Side-chain replacements in a minibinder against a bacterial transcriptional regulator

The target was a bacterial transcriptional regulator, or possibly one domain of it.

Target sequence: MKAIIEVKRRGSVFNPARKQIAEAGRGRTPDYRLSFESARTLFAELTPARLDLLNTLRGLGPSSVYALAKAAGRNYSNVHTDIARLTELGLVDRNEDDTVEVKFNAVEIRMALEQAA

Starting binder sequence: SEEELEELFAGIIYYGLLPNILNLLKERPKLTPEEELFYRFAKFLMKKYKVKFALGPGKFKTIEEVKKAYREFKKEEEAKQ

All structures and effects on binding described here were computational predictions, not measurements.

Trial 1. F38K, in the binder's third helix, was predicted to be a large loss for binding. Phe38 had rested against Phe14 of the target, and with lysine in its place the binder could no longer be positioned reliably. A charged side chain was probably a poor partner for this hydrophobic ring. The starting design remained the incumbent.

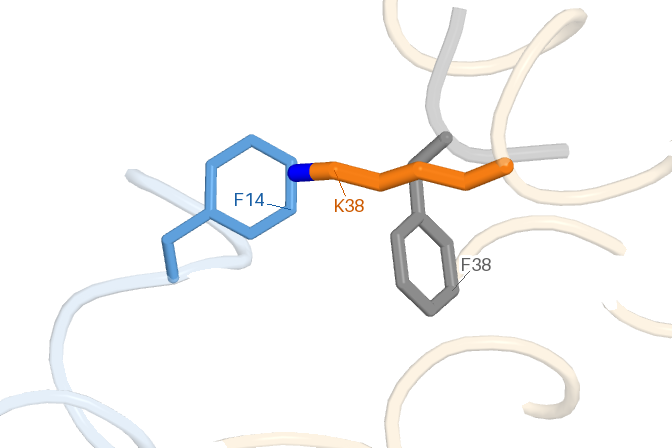
F38K beside target Phe14, with the old side chain in gray, the new one in orange and the target in blue. Each close-up shows one of several predicted models, with close polar atoms joined by dashes; the text goes by what most predictions agree on, which may be fewer bonds.

Trial 2. As a variant of the incumbent, I63V was an about equally effective binder in the prediction. Neither isoleucine nor valine at this position in the fourth helix made lasting contact with the target, so removing a methyl group presumably mattered little. The replacement was not retained.

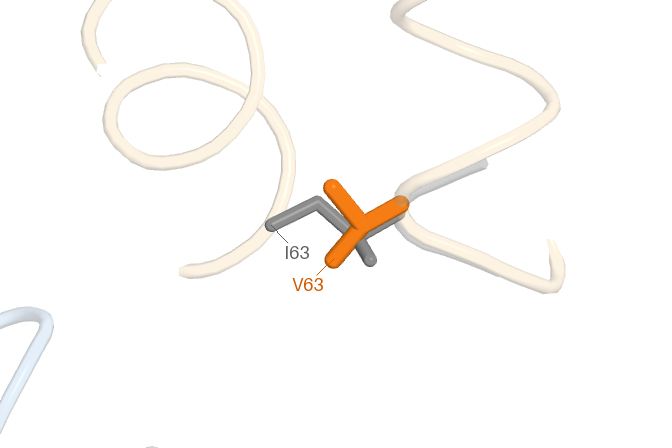
I63V, with no target residue near enough to be drawn.

Trial 3. Grafting L55K onto the incumbent left its predicted grip on the target essentially unchanged. Leu55, in a binder loop, had not engaged the target consistently. Lysine reached target Tyr32 and Gly90, hydrogen-bonded to the Gly90 backbone and formed a salt bridge with target Asp93. These additions brought no net benefit, perhaps because exposed polar groups interact nearly as well with water. Leu55 was kept.

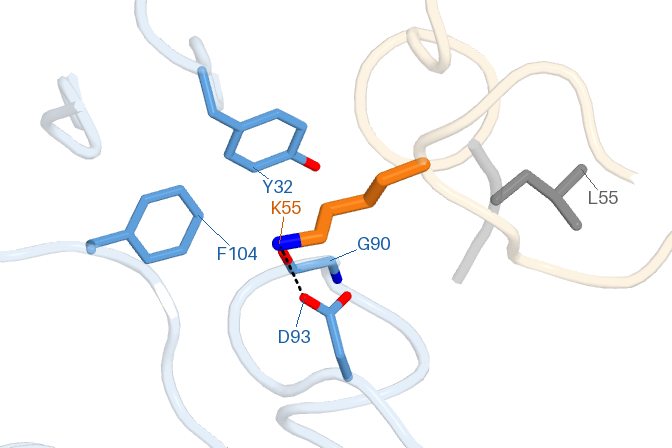
L55K with target Tyr32, Gly90, Asp93 and Phe104.

Trial 4. With I21L, the binder was predicted to bind the target more readily. Ile21, in the second helix, had only grazed target Val13, Phe14 and Ala17, whereas leucine settled against Phe14. Leucine branches farther from the backbone, which may have helped it reach the ring. Binder Arg28 and Glu35 lost close contact with target Glu37 and Val13, respectively, but the variant became the incumbent.

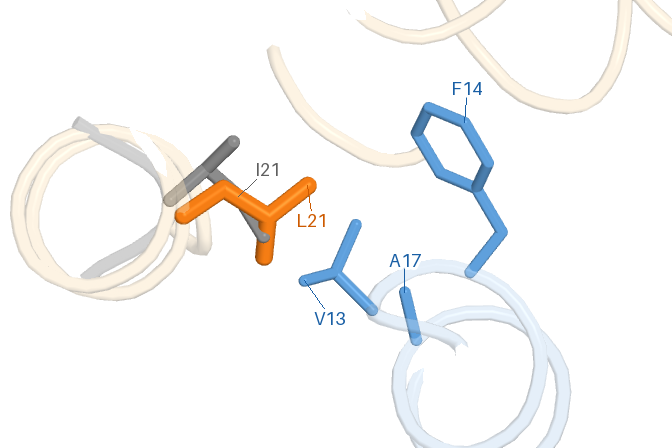
I21L with target Val13, Phe14 and Ala17.

Trial 5. The pair P19A and P29K was a predicted loss for binding. Pro19, in the second helix, had lain against target Leu89 and Gly90, which the smaller alanine only brushed. Pro29, in the following loop, had been marginally in touch with target Arg10, and lysine found no regular partner. Reduced packing or the loss of proline's rigidity could have been responsible, but the two replacements were not tested separately. Both were discarded.

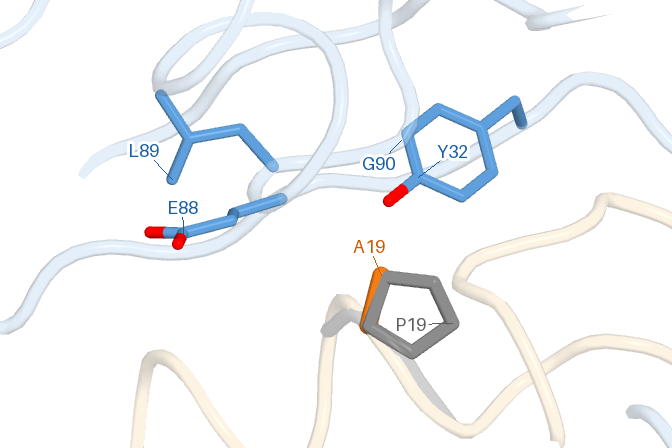
P19A with target Tyr32, Glu88, Leu89 and Gly90.

Trial 6. The variant of the incumbent carrying L21F and L25I, both in the second helix, was predicted to be a weaker binder. Phe21 kept leucine's contact with target Phe14 and added one with target Val13, while Ile25 met Val13 as Leu25 had. The contacts did not explain the decline. The bulkier ring or the β-branched isoleucine may have fitted less comfortably, and both leucines were kept.

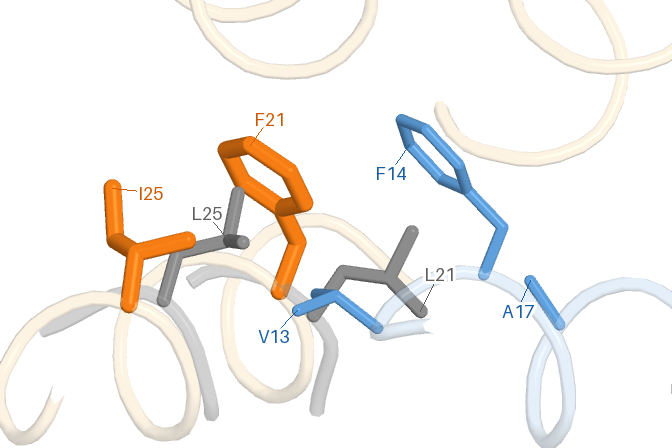
L21F and L25I with target Val13, Phe14 and Ala17.

Trial 7. Grafting F38Y onto the incumbent greatly loosened its modelled grip on the target. Tyrosine still lay against target Phe14, as phenylalanine had, so the contacts alone did not account for the result. The only chemical difference was a hydroxyl group. Together with the lysine result, this suggested that binder position 38 tolerated polar groups poorly. The replacement was rejected.

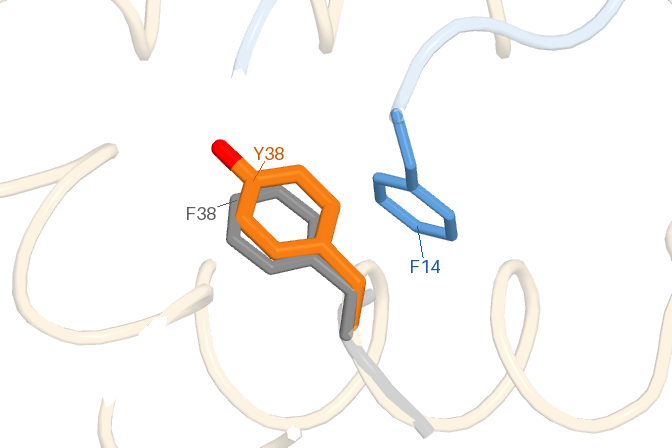
F38Y beside target Phe14.

Trial 8. Once A54K was introduced, the binder was expected to bind less readily. Ala54, in a loop, had only skirted target Asp93, and lysine did the same, forming no salt bridge despite the opposite charges. Binder Leu21 and Glu35 gained contact with target Val13, so the contacts offered no clear reason for the loss. Ala54 stayed.

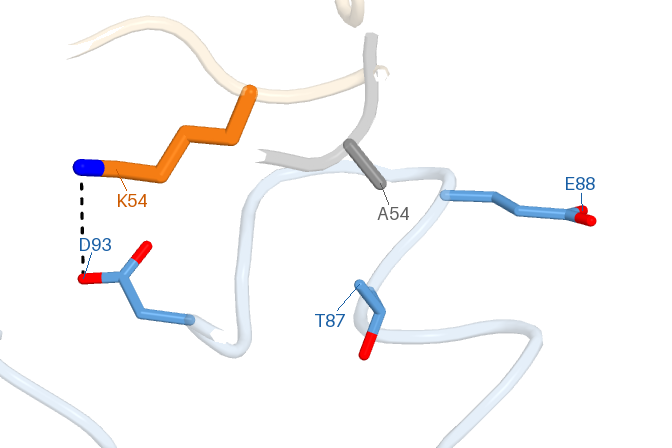
A54K with target Thr87, Glu88 and Asp93.

Trial 9. L17N combined with F38P was a predicted gain for binding. Leu17, in the second helix, had leaned on target Ala17, Gln20 and Ile21. Asparagine stayed against Ala17 and formed hydrogen bonds to Gln20 and to the backbone of target Arg33, while Pro38 preserved a nonpolar contact with target Phe14. Nearby, the backbone of binder Tyr15 gained a hydrogen bond to Gln20, although binder Asn20 and Asn23 lost theirs to the target backbone at Arg33 and Ser35, respectively. An amide plausibly suited the polar groups around position 17, but neither replacement could be credited alone. Both entered the incumbent.

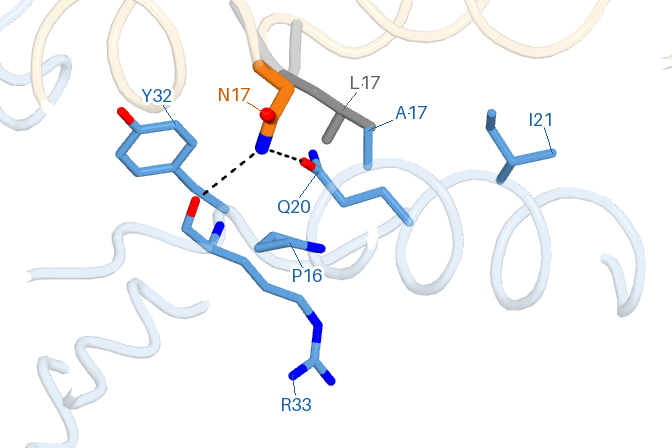
L17N with target Pro16, Ala17, Gln20, Ile21, Tyr32 and Arg33.

Trial 10. As a variant of the new incumbent, N20D was a much weaker binder in the prediction. Asn20, in the second helix, had lain along the target strand from Tyr32 to Ser35. Aspartate kept the hydrogen bonds to Tyr32 and Ser35 but no longer packed against Tyr32. The bonds from binder Tyr15 to target Gln20 and from binder Asn17 to target Arg33 also disappeared. Aspartate's side chain cannot donate a hydrogen bond, and its charge was probably costly to bury against a strand. Asn20 was retained.

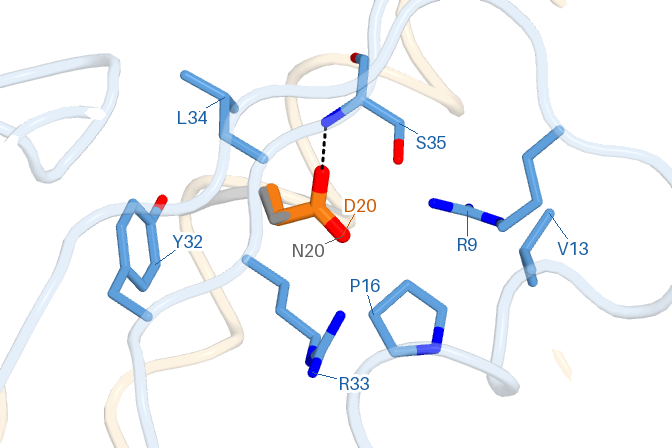
N20D with target Val13, Pro16 and the strand from Tyr32 to Ser35.

Trial 11. Grafting L8Q onto the incumbent sharply loosened its predicted grip. Leu8, in the first helix, had sat against target Phe14 and Arg18, and the glutamine variant yielded no dependable binding arrangement. As at binder position 38, a polar group next to Phe14 appeared to disrupt an important hydrophobic patch. The incumbent stood.

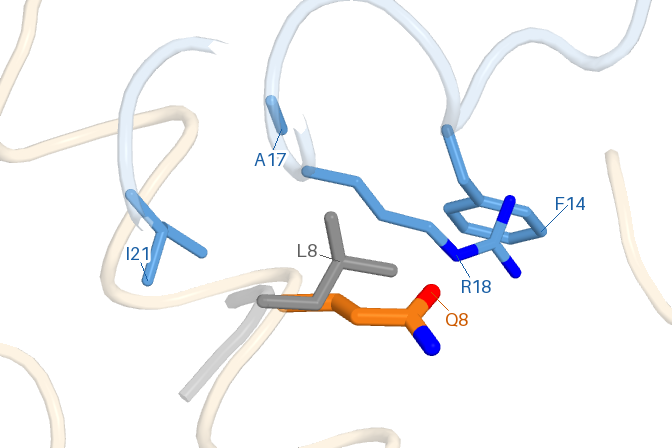
L8Q with target Phe14, Ala17, Arg18 and Ile21.

Trial 12. Carrying F9M, the binder was predicted to bind more readily. Both phenylalanine and methionine at this first-helix position touched target Phe14, and the gain was not evident from the contacts. Methionine is hydrophobic but more flexible, and it may have fitted better among the other binder side chains surrounding that ring. This variant became the incumbent.

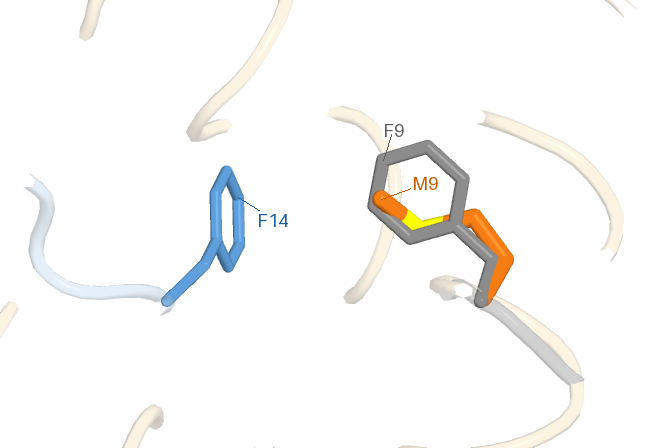
F9M beside target Phe14.

Trial 13. L55K, applied to the current incumbent, was a large predicted loss for binding. By this stage Leu55 rested against target Glu96. Lysine gave up that contact and only approached target Arg94 and Asn95, without the salt bridge of trial 3. Binder Tyr15 also lost its hydrogen bond to target Gln20, and binder Asn17 its packing with target Ala17 and Gln20. The previously neutral replacement may have become costly because leucine had since acquired a role at the interface. It was rejected.

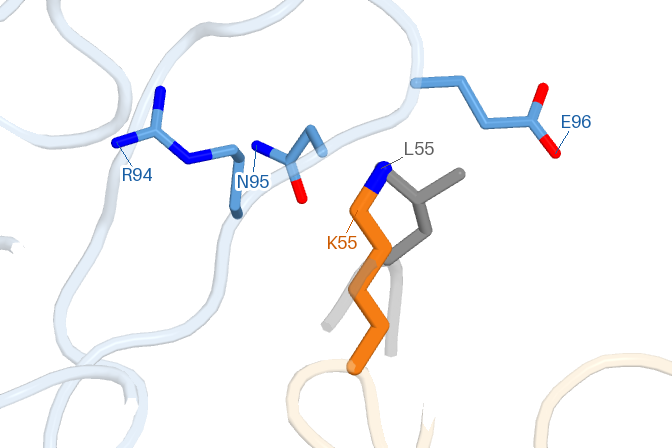
L55K with target Arg94, Asn95 and Glu96.

Trial 14. As a variant of the incumbent, L18A was predicted to be a far weaker binder. Neither residue at this second-helix position was in sustained contact with the target, although binder Leu24 lost its contact with target Phe36. The effect was therefore probably indirect, with Leu18 supporting the binder's own fold and the placement of the helix. Leucine was kept.

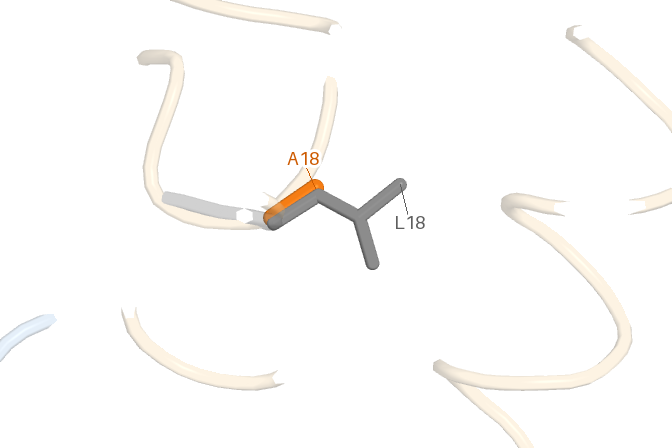
L18A, for which no target residue lies close enough to be shown.

Trial 15. Grafting P38F and L55K together onto the incumbent loosened its computed grip. Phe38 met target Phe14 as proline had. Lys55 exchanged leucine's contact with target Glu96 for one with Gly90 and a salt bridge to Asp93, while binder Asn17 turned from target Ala17 and Gln20 toward Tyr32 and Leu34. The loss was milder than with L55K alone, so it gave no evidence that restoring phenylalanine was harmful. Neither replacement was adopted.

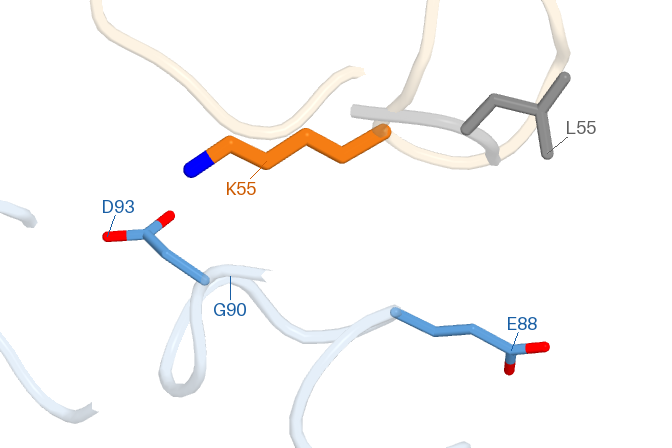
L55K with target Glu88, Gly90 and Asp93, with the old binder superimposed on the new pose.

Trial 16. With N17Y, the binder was expected to bind far less readily. Asn17 had hydrogen-bonded to target Gln20 and the Arg33 backbone, whereas tyrosine made neither bond and lay against target Val13. The binder moved on the target, and its Tyr15 and Asn20 lost their backbone hydrogen bonds to target Gln20 and Tyr32, respectively. The ring was probably too large for a site that had accommodated leucine and asparagine. Asn17 remained.

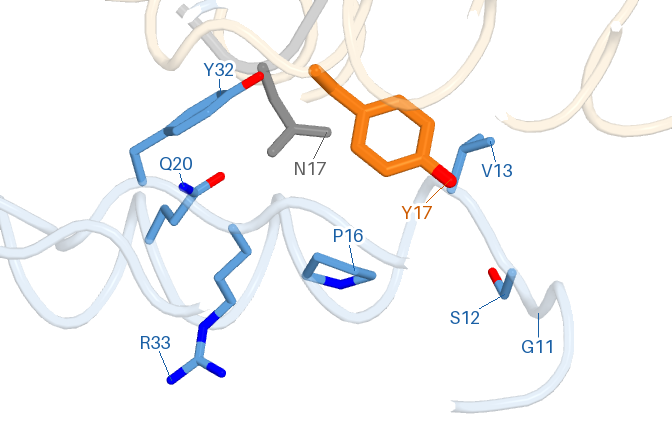
N17Y with target residues including Val13, Pro16, Gln20, Tyr32 and Arg33.

Trial 17. L24A was a loss for binding in the prediction. From the second helix, Leu24 had spanned target Val13, Ser35, Phe36 and Glu37, while alanine touched only target Arg10. Contacts shifted elsewhere too, and binder Tyr15 lost its hydrogen bond to target Gln20. A methyl group was presumably too small to fill the space between the target's Val13 loop and the end of its strand. The replacement was discarded.

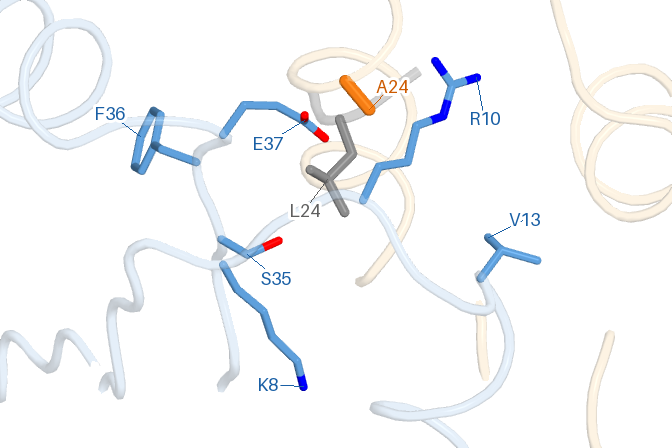
L24A with target Arg10, Val13, Ser35, Phe36 and Glu37.

Trial 18. As a variant of the incumbent, L21I was predicted to be about as effective a binder. Leu21 had touched target Val13 and Phe14, and isoleucine retained only Phe14. This reversed trial 4 without a matching loss, possibly because isoleucine now reached the ring that it had earlier only grazed. Leu21 was kept.

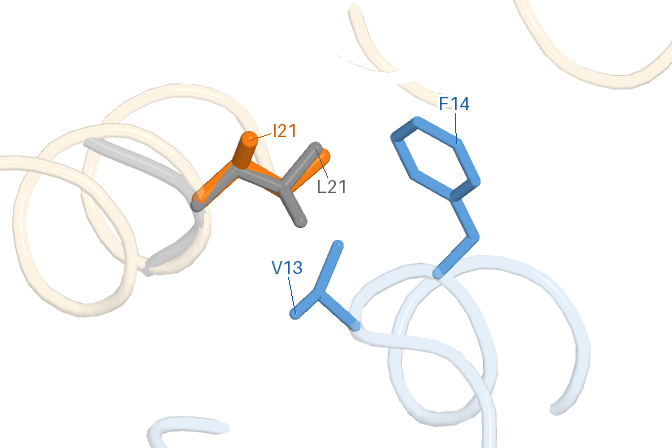
L21I with target Val13 and Phe14.

Trial 19. Grafting Y15I onto the incumbent greatly weakened its predicted hold on the target. Tyr15, in the first helix, had covered target Ile21, Ala24 and Pro30, and its backbone had hydrogen-bonded to target Gln20. Isoleucine still contacted Gln20, Ile21 and Pro30 but lost both Ala24 and the hydrogen bond. The shorter, branched side chain apparently could not cover the same surface while holding the backbone in place. It was not adopted.

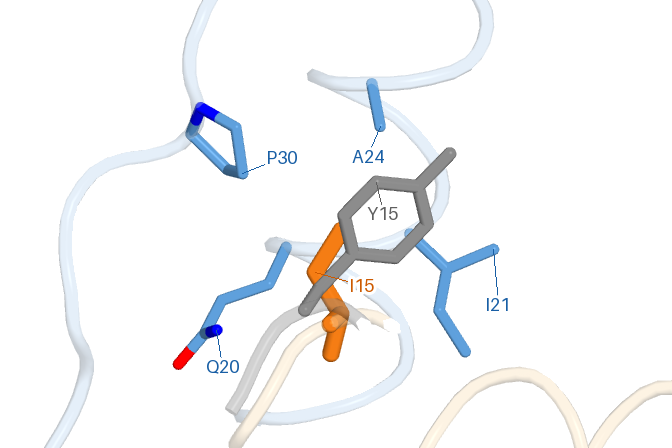
Y15I with target Gln20, Ile21, Ala24 and Pro30.

The best design overall was the incumbent from trial 12, carrying F9M, L17N, I21L and F38P. Its interface was modelled with confidence, and it was predicted to bind far better than the starting design.

Final binder sequence: SEEELEELMAGIIYYGNLPNLLNLLKERPKLTPEEELPYRFAKFLMKKYKVKFALGPGKFKTIEEVKKAYREFKKEEEAKQ

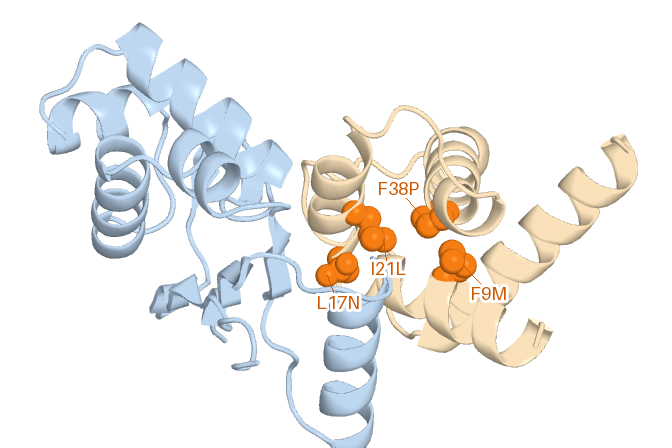
The final complex, with the target in pale blue, the binder in pale orange and the side chains that differ from the start as orange spheres.

The predictions favored, first, a nonpolar enclosure for target Phe14, formed by binder Leu8, Met9, Ile12, Leu21 and Pro38. Methionine was preferred to phenylalanine at position 9. Position 21 ultimately accepted leucine or isoleucine, and position 38 accommodated proline or phenylalanine. On either side of this cluster, the predictions favored the broad ring of binder Tyr15 over target Ile21, Ala24 and Pro30, and the reach of binder Leu24 between target Val13 and Phe36.

Along the target strand from Tyr32 to Ser35 and at target Gln20, the favored design used compact, neutral amides. Binder Asn20 was strongly preferred to aspartate and Asn17 to tyrosine, although the advantage of Asn17 over leucine was seen only together with F38P. Binder Leu18 was also worth preserving despite its lack of steady contact, as was Leu55 once it lay against target Glu96.

The changes to avoid, by these predictions, were polar or charged side chains at binder positions 8 and 38, a negative charge at 20, a bulky ring at 17, and smaller side chains at 15, 18 and 24. Lysine at binder position 54 or 55 never improved predicted binding, even when Lys55 formed a salt bridge with the target.